The target is the regulatory protein RecX from an Anaerolineae bacterium.

Target sequence: MTGTVTALKFQRRNRQRVSVYLDGAYAFGLPDTVAAQLRIGQTLTDGELAELKEQDNLERAYQRTLVLLSHRARSVMEIHRYLERLEVTQEAIAIIVERLTGYGYLDDLKFAQAWVSDRERFRPRSPAALRNELREKGISQEIIAQVLSEIDQDASAQHAAEAYARRLQHLDERSFRQKLGNHLLRRGFAHSVVWKVVDQMWQQQQDDNPQEEFNSWQ

Starting minibinder: MTRKEVLKAIKRILDKLNIPLIQYRYALPRMGFSEEEVDERSEAMKQAIRRVRHRLLRFLFRRFNR

Backbone model:
């Protein structure tokens, strides 16, 4: 079967989609970037129609992963499992994961750092438990080892920060972060540790309500 | 530039626009913004990205299908 593109129209309620008309009749919708490959007057074969539908499926799956990532960081394995549940082919999954990783939307190191930081703050765990949790998320042994080694620095930096922050009680946020951060950097703590500890100390100084228990996991 | 070349450049631009949207949601709390402020700014950024996307793709369609 073949058909000739006679019109390409942005959809009124979703301008990211384009209605494709073949031989004067509505045929299907495509993502705007996929439809942009088409020309009015172009004849499409069955093979080309199948490719366009596959590109539509791939782009829709990609957009769904962006929605997941807009709520929290995800590991590569979490995205893989999600796409498998949507019955996305392994070839298409590889393309989507490579695209997300290339733009920095997936980063298992940053995911693991956030995971451990959250657990240390709200649900302290043994190193063995943290290791098992991260392994279940598909995090590599090298990243697990790195993130667990950073916990030791966190404890030392927290102690140093608590002692020094008493001198900074009346500063505004900008001055507090600058002076405390510079102090910890001079003591040789890694930048990632310093930034995290400074954030924690500023939040503690704002006198959190004891009833404001962190209970949102979305 | 050919239509294919312009489309390829537009796709790269659009993909890069999503970088700050995702990183923005993780960075703002560390800068002292509330969760409500993060949500508002994230939604405003999504709307801005949609407008830029539509303008770029409409330009492409008009240039190569007129």
């Amino acid at each position: 079967m073949t058909g000739t593109v006679t019109a390409l129209k942005f959809q009124r309620r979703n301008r990211q989609r384009v209605s494709v008309y073949l031989d004067g009749a509505y045929a299907f919708g495509l993502p705007d970037t996929v439809a942009a490959q088409l020309r009015i007057g172009q004849t499409l074969t069955d093979g080309e129609l199948a490719e366009l539908k596959e590109q539509d499926n791939l782009e829709r799956a990609y957009q769904r992963t962006l929605v997941l990532l807009s709520h929290r960081a995800r590991s590569v394995m979490e995205i893989h499992r999600y796409l498998e549940r949507l019955e996305v082919t392994q070839e298409a999954i590889a393309i989507i994961v490579e695209r997300l990783t290339g733009y920095g939307y997936l980063d298992d190191l940053k995911f693991a750092q956030a995971w451990v930081s959250d657990r240390e703050r709200f649900r302290p765990r043994s190193p063995a438990a943290l290791r098992n949790e991260l392994r279940e998320k598909g995090i590599s042994q090298e990243i697990i080892a790195q993130v667990l080694s950073e916990i030791d620095q966190d404890a030392s930096a927290q102690h140093a920060a608590e002692a020094y922050a008493r001198r900074l009680q009346h500063l505004d946020e900008r001055s507090f972060r600058q002076k405390l951060g510079n102090h910890l950097l001079r003591r040789g703590f890694a930048h990632s540790v310093v930034w995290k500890v400074v954030d924690q100390m500023w939040q503690q100084q704002q006198d959190d309500n004891p009833q404001e228990e962190f209970n949102s996991w979305q | 530039m050919t239509r294919k070349e312009v489309l390829k450049a537009i796709k790269r631009i659009l993909d890069k626009l999503n970088i700050p949207l995702i990183q923005y949601r993780y960075a703002l709390p560390r800068m002292g913004f509330s969760e409500e402020e993060v949500d508002e700014r994230s939604e405003a950024m999504k709307q801005a990205i949609r407008r830029v996307r539509h303008r770029l793709l409409r330009f492409l369609f008009r240039r190569f299908n007129r």

Every structure and binding outcome here is computed, and none has been measured.

## Variant 1: positions 12 and 61

Does Arg12→Leu + Phe61→Met reduce the binder's affinity for the target?

Prediction: Yes, it does, and the starting design remains the incumbent.

Arg12, on the binder's first helix, only grazes target Tyr103. Phe61, on the second helix, nestles among target Leu8, Phe10, Val18, Ala35 and Ala36. The variant has no reliable modelled pose. Flexible methionine may fill that hydrophobic pocket less well than a ring, though either mutation could be responsible.

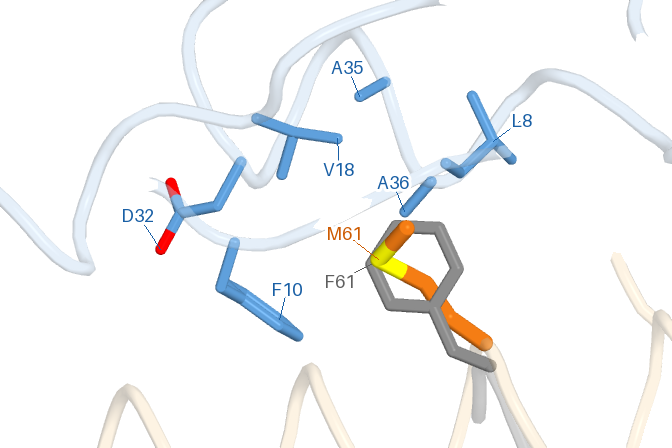
Phe61→Met near target Leu8, Phe10, Val18 and Ala36, with the old side chain in gray, the new one in orange and target residues in blue. Throughout, dashed lines are the polar contacts of just the one model drawn; the text counts only contacts that most of the models share.

## Variant 2: positions 25 and 61

Does Arg25→His + Phe61→Leu make for a better or a worse binder?

Prediction: A worse binder.

Binder Arg25, on the first helix, lies against target Ser70 and hydrogen-bonds to its backbone. Histidine has less reach, and leucine offers the pocket around position 61 less surface than phenylalanine. Both are plausible costs, but the model cannot place this variant with confidence.

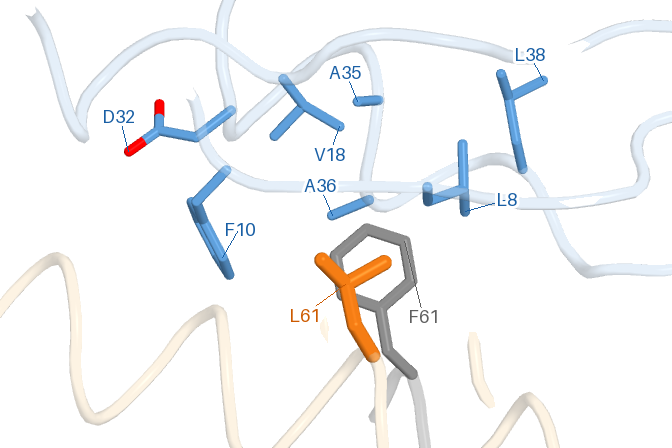
Phe61→Leu near target Leu8, Phe10, Val18 and Ala36.

## Variant 3: positions 3 and 54

Is binding gained or reduced with Arg3→Gln + His54→Phe?

Prediction: Gained, and this variant becomes the incumbent.

Arg3, near the binder's N-terminus, hydrogen-bonds to the backbone of target Ala36 and Gln37, but sits close to the like charge of target Arg39. Neutral glutamine still touches Arg39 and bonds to the backbone of Ala36 and Leu38. On the second helix, Phe54 meets target Phe10 and Arg15, as histidine did. Relief of repulsion and a more hydrophobic ring could both contribute.

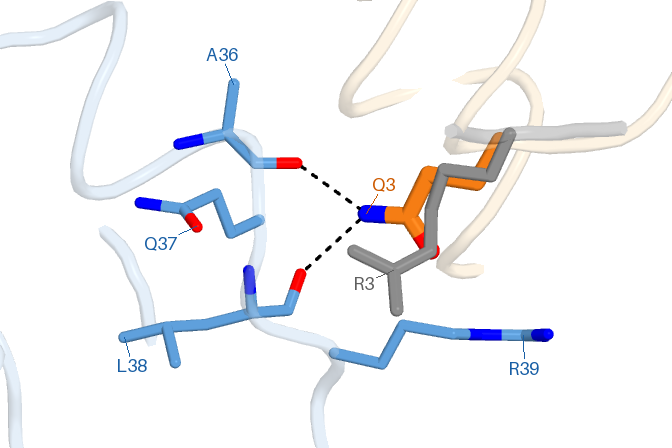
Arg3→Gln beside target Ala36, Gln37, Leu38 and Arg39.

## Variant 4: position 54

Does Phe54→Asp weaken the binder's hold on the target?

Prediction: Yes, by a wide margin.

Aspartate forms a salt bridge with target Arg15 but gives up the ring's packing against both that residue and target Phe10. Binder Arg58 also ends up near Arg15, pairing like charges. An exposed salt bridge seems a poor trade for aromatic packing here.

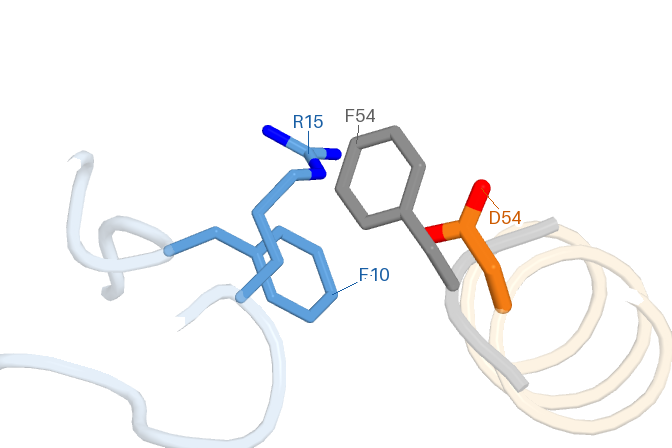
Phe54→Asp beside target Phe10 and Arg15.

## Variant 5: positions 22 and 57

Is the binder better or worse with Ile22→Leu + Leu57→Lys?

Prediction: Much worse.

In the incumbent, binder Ile22 on the first helix rests on target Leu69 and Tyr105, while Leu57 on the second rests on target Phe10 and Asp32. Lysine might seem a good partner for Asp32, but it also brings charge to a hydrophobic contact. No dependable pose emerges, and the reshaping at position 22 may matter too.

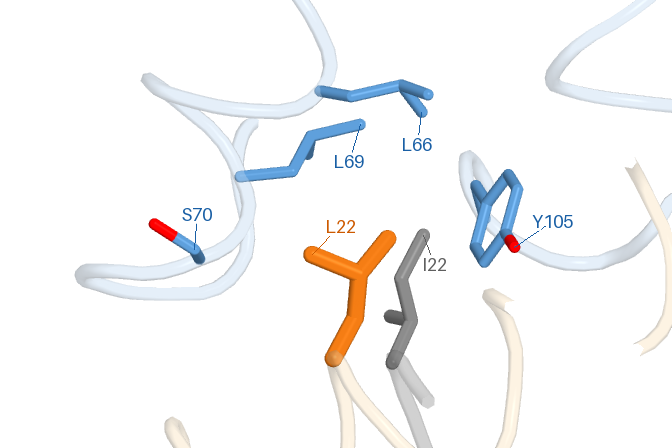
Ile22→Leu near target Leu66, Leu69 and Tyr105.

## Variant 6: positions 3 and 15

Does binding rise or fall with Gln3→Tyr + Asp15→Trp?

Prediction: It falls sharply.

Binder Asp15, midway along the first helix, makes a salt bridge with target Arg99 and a hydrogen bond with target Tyr103. Tryptophan cannot form that bridge, and tyrosine is unlikely to reproduce the backbone bonds of binder Gln3. The bulky rings may simply not fit, although the pose is too uncertain to tell.

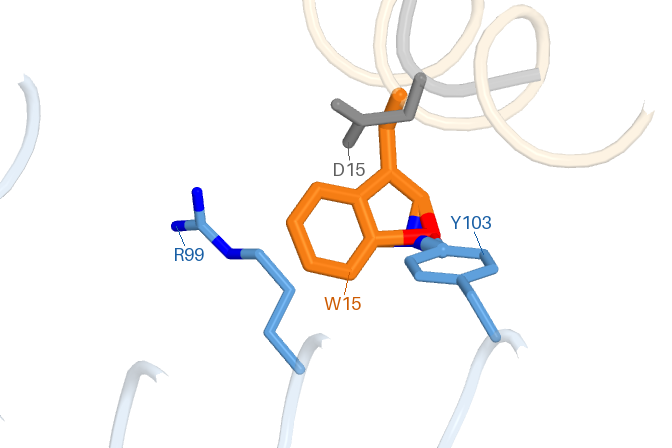
Asp15→Trp beside target Arg99 and Tyr103.

## Variant 7: positions 15 and 60

Does Asp15→Ser + Leu60→His lower affinity for the target?

Prediction: No, it raises it, and the incumbent now carries both mutations.

Binder Ser15 loses the salt bridge to target Arg99 and the hydrogen bond to Tyr103, yet still touches Tyr103, and its backbone bonds to Tyr105. The bridge is evidently dispensable in this combination. On the second helix, His60 keeps leucine's contact with target Ala36 and adds a hydrogen bond to its backbone.

Elsewhere, binder Gln23 gains a bond to the backbone of target Gly104, and binder Leu7 leaves target Gln37. The added hydrogen bonds may explain the gain, but neither mutation can be credited alone.

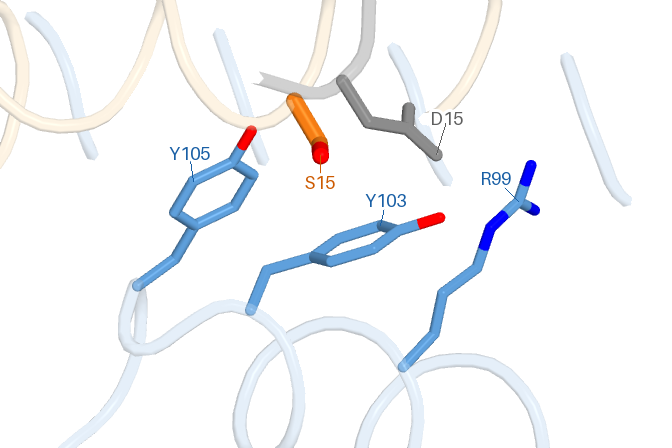
Asp15→Ser near target Arg99, Tyr103 and Tyr105.

## Variant 8: positions 22 and 57

Would Ile22→Lys + Leu57→Phe give a better or a worse binder?

Prediction: A far worse one.

Lysine puts a charge where binder Ile22 meets target Leu69 and Tyr105. Phenylalanine adds bulk where binder Leu57 fits against target Phe10 and Asp32. The model finds no convincing pose. Together with variant 5, this suggests that at least one of these sites is particular about shape or polarity.

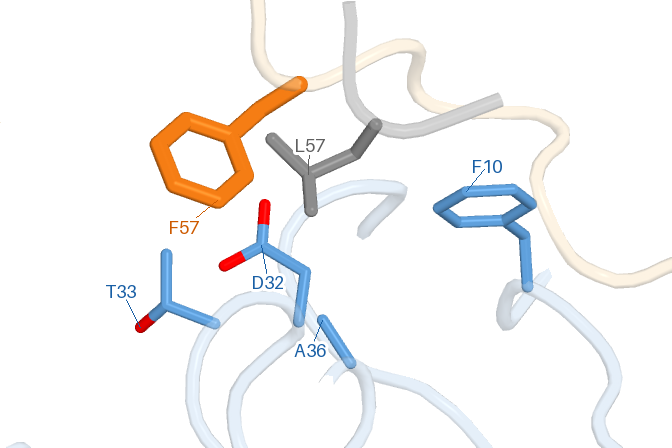
Leu57→Phe near target Phe10, Asp32, Thr33 and Ala36, with the variant laid onto the earlier design's pose.

## Variant 9: position 25

Is binding gained or reduced with Arg25→Glu?

Prediction: Greatly reduced.

In the incumbent, binder Arg25 hydrogen-bonds to the backbone of target Ser70 and His71 and lies along His71 and Arg72. Glutamate merely touches Ser70, and the bond from binder Gln23 to target Gly104 disappears too. Arginine can donate hydrogen bonds to backbone carbonyls and glutamate cannot, which probably outweighs any attraction to target Arg72.

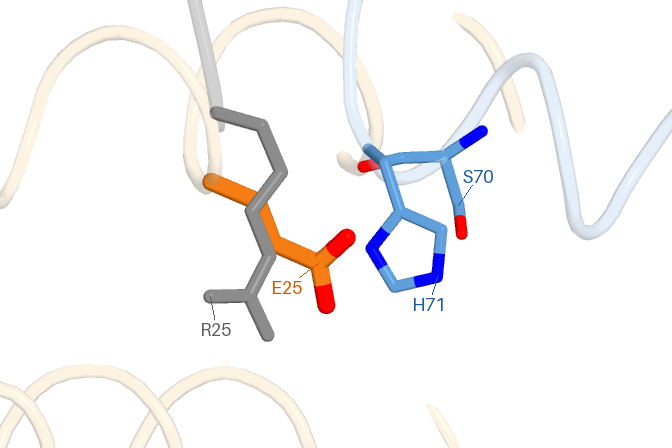
Arg25→Glu beside target Ser70 and His71, with the old binder laid onto the new pose.

## Variant 10: positions 30 and 61

Does Arg30→Leu + Phe61→Met cost the binder affinity?

Prediction: Yes, a great deal.

Binder Arg30, late in the first helix, only brushes target Trp195 and Asp199, whereas Phe61 is surrounded by its pocket. No trustworthy pose results. As in variant 1, Met61 accompanies a change at a marginal contact, so suspicion falls on the lost ring without being proof.

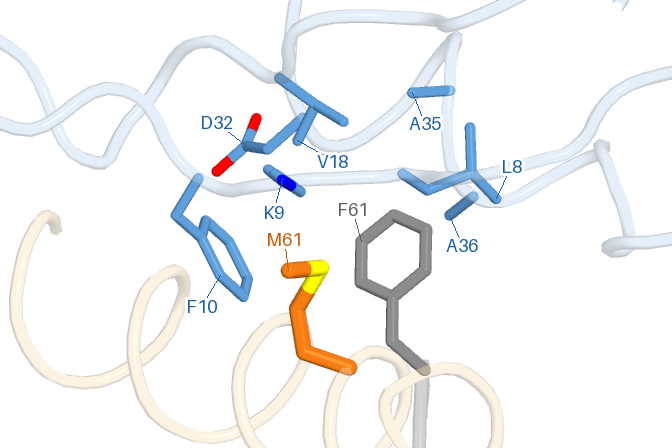
Phe61→Met near target Leu8, Phe10, Val18 and Ala36, with the variant laid onto the earlier design's pose.

## Variant 11: positions 11 and 26

Do we get a better or a worse binder from Lys11→Ile + Tyr26→Val?

Prediction: A much worse binder.

Both sites are on the binder's first helix. Lys11 rests on target Thr33, while isoleucine scarcely reaches Thr33 or Tyr103. Tyr26 contacts target Ala73, Lys110 and Phe111 and hydrogen-bonds to the backbone of Tyr105, while valine just skims Ala73 and Ala114.

Binder Arg25 picks up target Ser70, but binder Gln23 and Leu57 lose target Gly104 and Phe10, respectively. The shorter, branched side chains appear unable to span the gap.

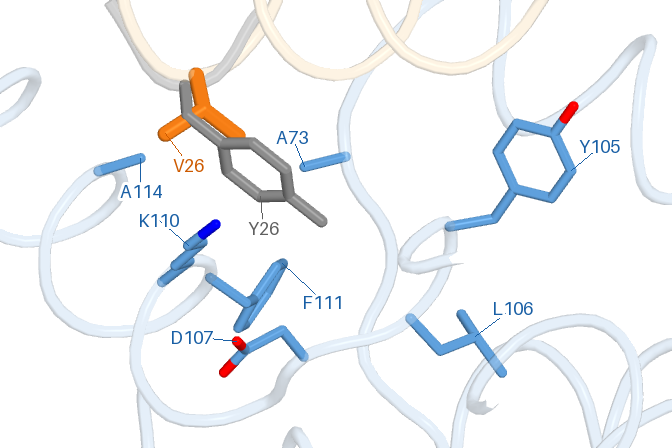
Tyr26→Val near target Ala73, Tyr105, Lys110, Phe111 and Ala114.

## Variant 12: positions 11 and 26

Does binding strengthen or weaken with Lys11→Met + Tyr26→Met?

Prediction: It weakens.

Binder Met11 preserves the contact with target Thr33. Met26 keeps target Ala73 but loses tyrosine's other partners and its hydrogen bond. Binder Ile22 slips off target Leu69, and binder Arg25 trades packing on target His71 for Ser70. Methionine's reach may explain why the loss is milder than in variant 11, but it supplies neither ring nor hydroxyl.

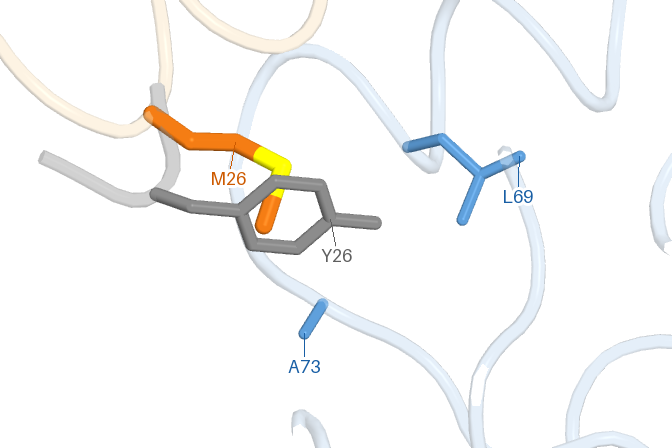
Tyr26→Met beside target Leu69 and Ala73, with the old binder laid onto the new pose.

## Variant 13: positions 26 and 54

Does Tyr26→Lys + Phe54→Leu reduce affinity for the target?

Prediction: Yes, severely.

Each binder helix loses an aromatic contact, Tyr26 around target Ala73 and Phe111, and Phe54 against target Phe10 and Arg15. Lysine could also be repelled by target Lys110. With the pose unresolved, these explanations remain tentative.

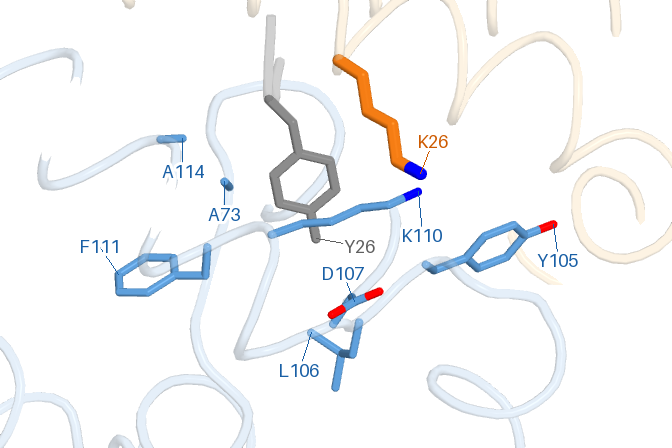
Tyr26→Lys near target Ala73, Tyr105, Lys110 and Phe111, with the variant laid onto the earlier design's pose.

## Variant 14: positions 18 and 61

Does Asn18→Leu + Phe61→Trp leave the binder better or worse?

Prediction: Far worse.

Binder Asn18, on the first helix, leans on target Tyr105, and leucine would make that contact nonpolar. Tryptophan keeps position 61 aromatic but may be too large for the pocket beside target Phe10 and Val18. The variant cannot be placed reliably, so either change could be at fault.

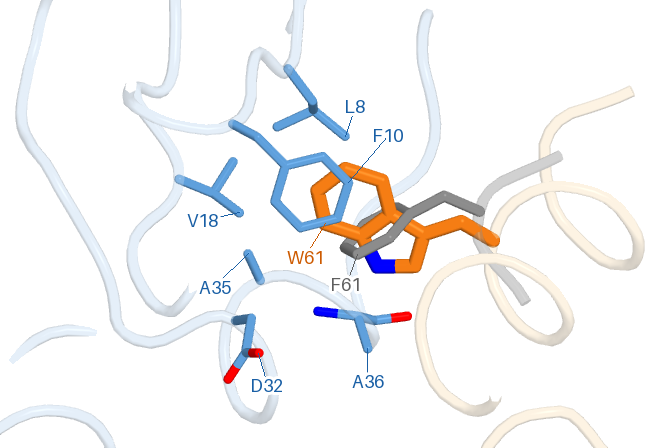
Phe61→Trp near target Leu8, Phe10, Val18 and Ala36.

## Variant 15: positions 22 and 64

Is binding gained or reduced with Ile22→Val + Phe64→Ser?

Prediction: Heavily reduced.

Valine trims a carbon from binder Ile22, which contacts target Leu69 and Tyr105. Phe64, at the end of the binder's second helix, hardly meets target Arg39. The pose becomes uncertain, and the contacts alone do not explain so large a loss, though a need for isoleucine's shape would fit variants 5 and 8 as well.

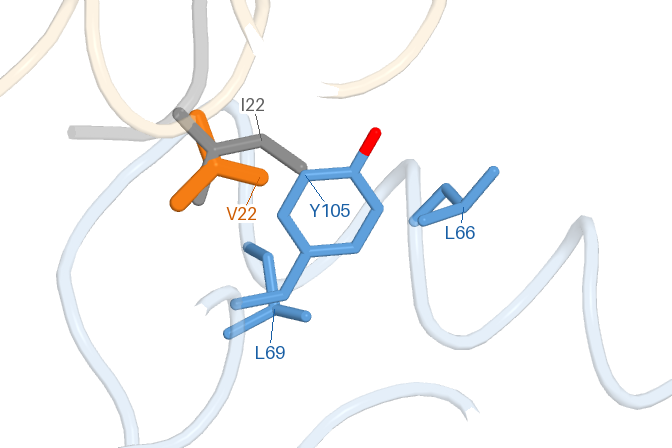
Ile22→Val near target Leu66, Leu69 and Tyr105.

## Variant 16: position 7

Does Leu7→Ser diminish the binder's affinity?

Prediction: Yes, drastically.

Binder Leu7, early in the first helix, covers target Ala36, which binder His60 and Phe61 also touch. Swapping it for small, polar serine is enough to leave the model without a credible pose. Leucine probably completes a hydrophobic cluster around Ala36, and it may also help hold the binder's helices together.

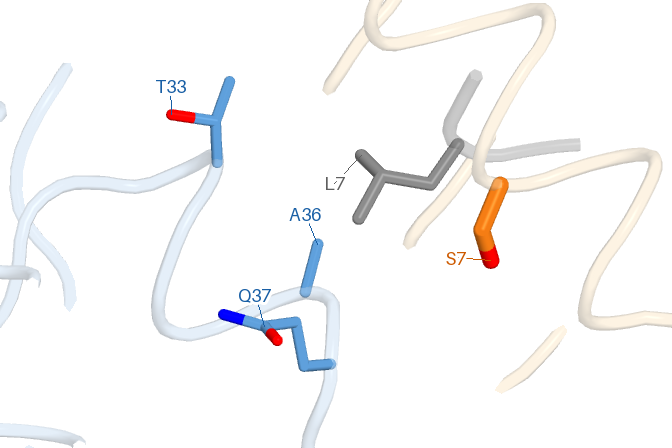
Leu7→Ser near target Thr33, Ala36 and Gln37, with the variant laid onto the earlier design's pose.

## Variant 17: position 29

Does Pro29→Phe turn this into a better or a worse binder?

Prediction: A better binder, which takes over as the incumbent.

Binder Pro29, late in the first helix, touches target Ser117 and Asp118. Phenylalanine instead settles against target His71. Binder Tyr26 gains packing on target Leu69 and hydrogen bonds to the backbone of Leu69 and Arg72. In exchange, binder Ser15 and Gln23 lose their bonds to target Tyr105 and Gly104, and binder Ile22 leaves Leu69.

The new ring contact and the removal of a helix-disrupting proline may together seat this end of the binder more snugly.

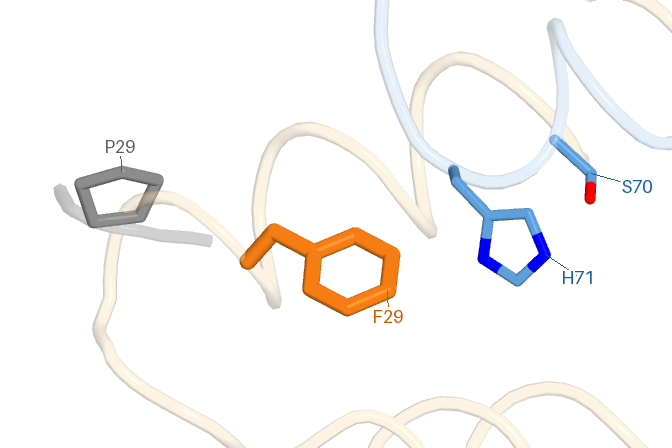
Pro29→Phe beside target Ser70 and His71, with the old binder laid onto the new pose.

## Variant 18: position 51

Is binding gained or reduced with Arg51→Glu?

Prediction: Neither; it is about the same, so the mutation is not kept.

Binder Arg51, on the second helix, has no consistent target partner. Glutamate forms a salt bridge with target Arg15, but an exposed ion pair competes with water and may add little.

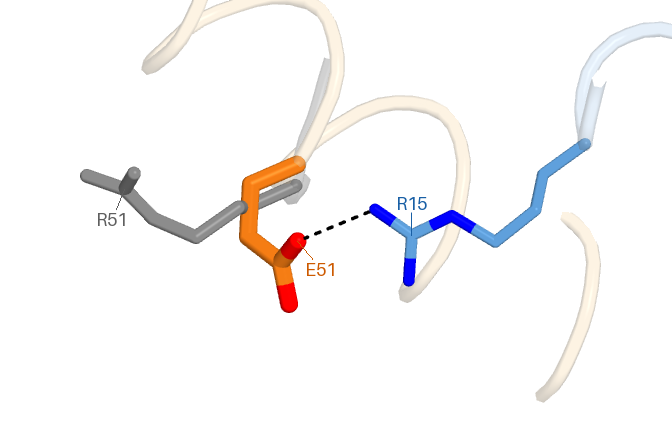
Arg51→Glu beside target Arg15.

## What the predictions favor

The best design is variant 17, which carries Arg3→Gln + Asp15→Ser + Pro29→Phe + His54→Phe + Leu60→His. It is predicted to bind far better than the starting design, with a confidently modelled interface.

Final sequence: MTQKEVLKAIKRILSKLNIPLIQYRYALFRMGFSEEEVDERSEAMKQAIRRVRFRLLRFHFRRFNR

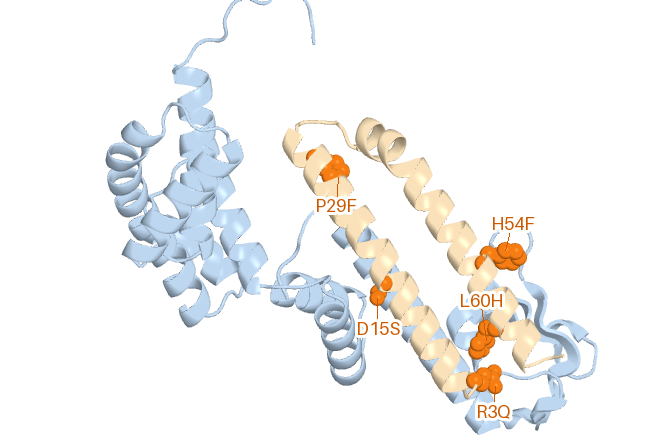
The whole final complex, with the target in pale blue, the binder in pale orange and side chains that differ from the start as orange spheres.

Around target Phe10 and Ala36, the predictions favor close hydrophobic packing from binder Leu7, Phe54, Leu57 and Phe61. Single mutations support Leu7 and Phe54, while the case for Leu57 and Phe61 rests on pairs. Neutral hydrogen-bond donors at binder positions 3 and 60 suit the nearby target backbone, and binder Arg53 makes a salt bridge with target Asp32.

Around target Tyr103 and Tyr105, the favored binder residues are a small Ser15 and a well-fitted Ile22, again on evidence from pairs. Target residues Leu69 to Ala73 appear to want rings and hydrogen-bond donors, supplied by binder Arg25, Tyr26 and Phe29.

The predictions argue against acids at binder positions 25 and 54 and a small polar residue at 7, and more tentatively against replacing Ile22, Tyr26, Leu57 or Phe61. New salt bridges to target Arg15 bring no predicted gain, so packing and backbone hydrogen bonds look like the better investment.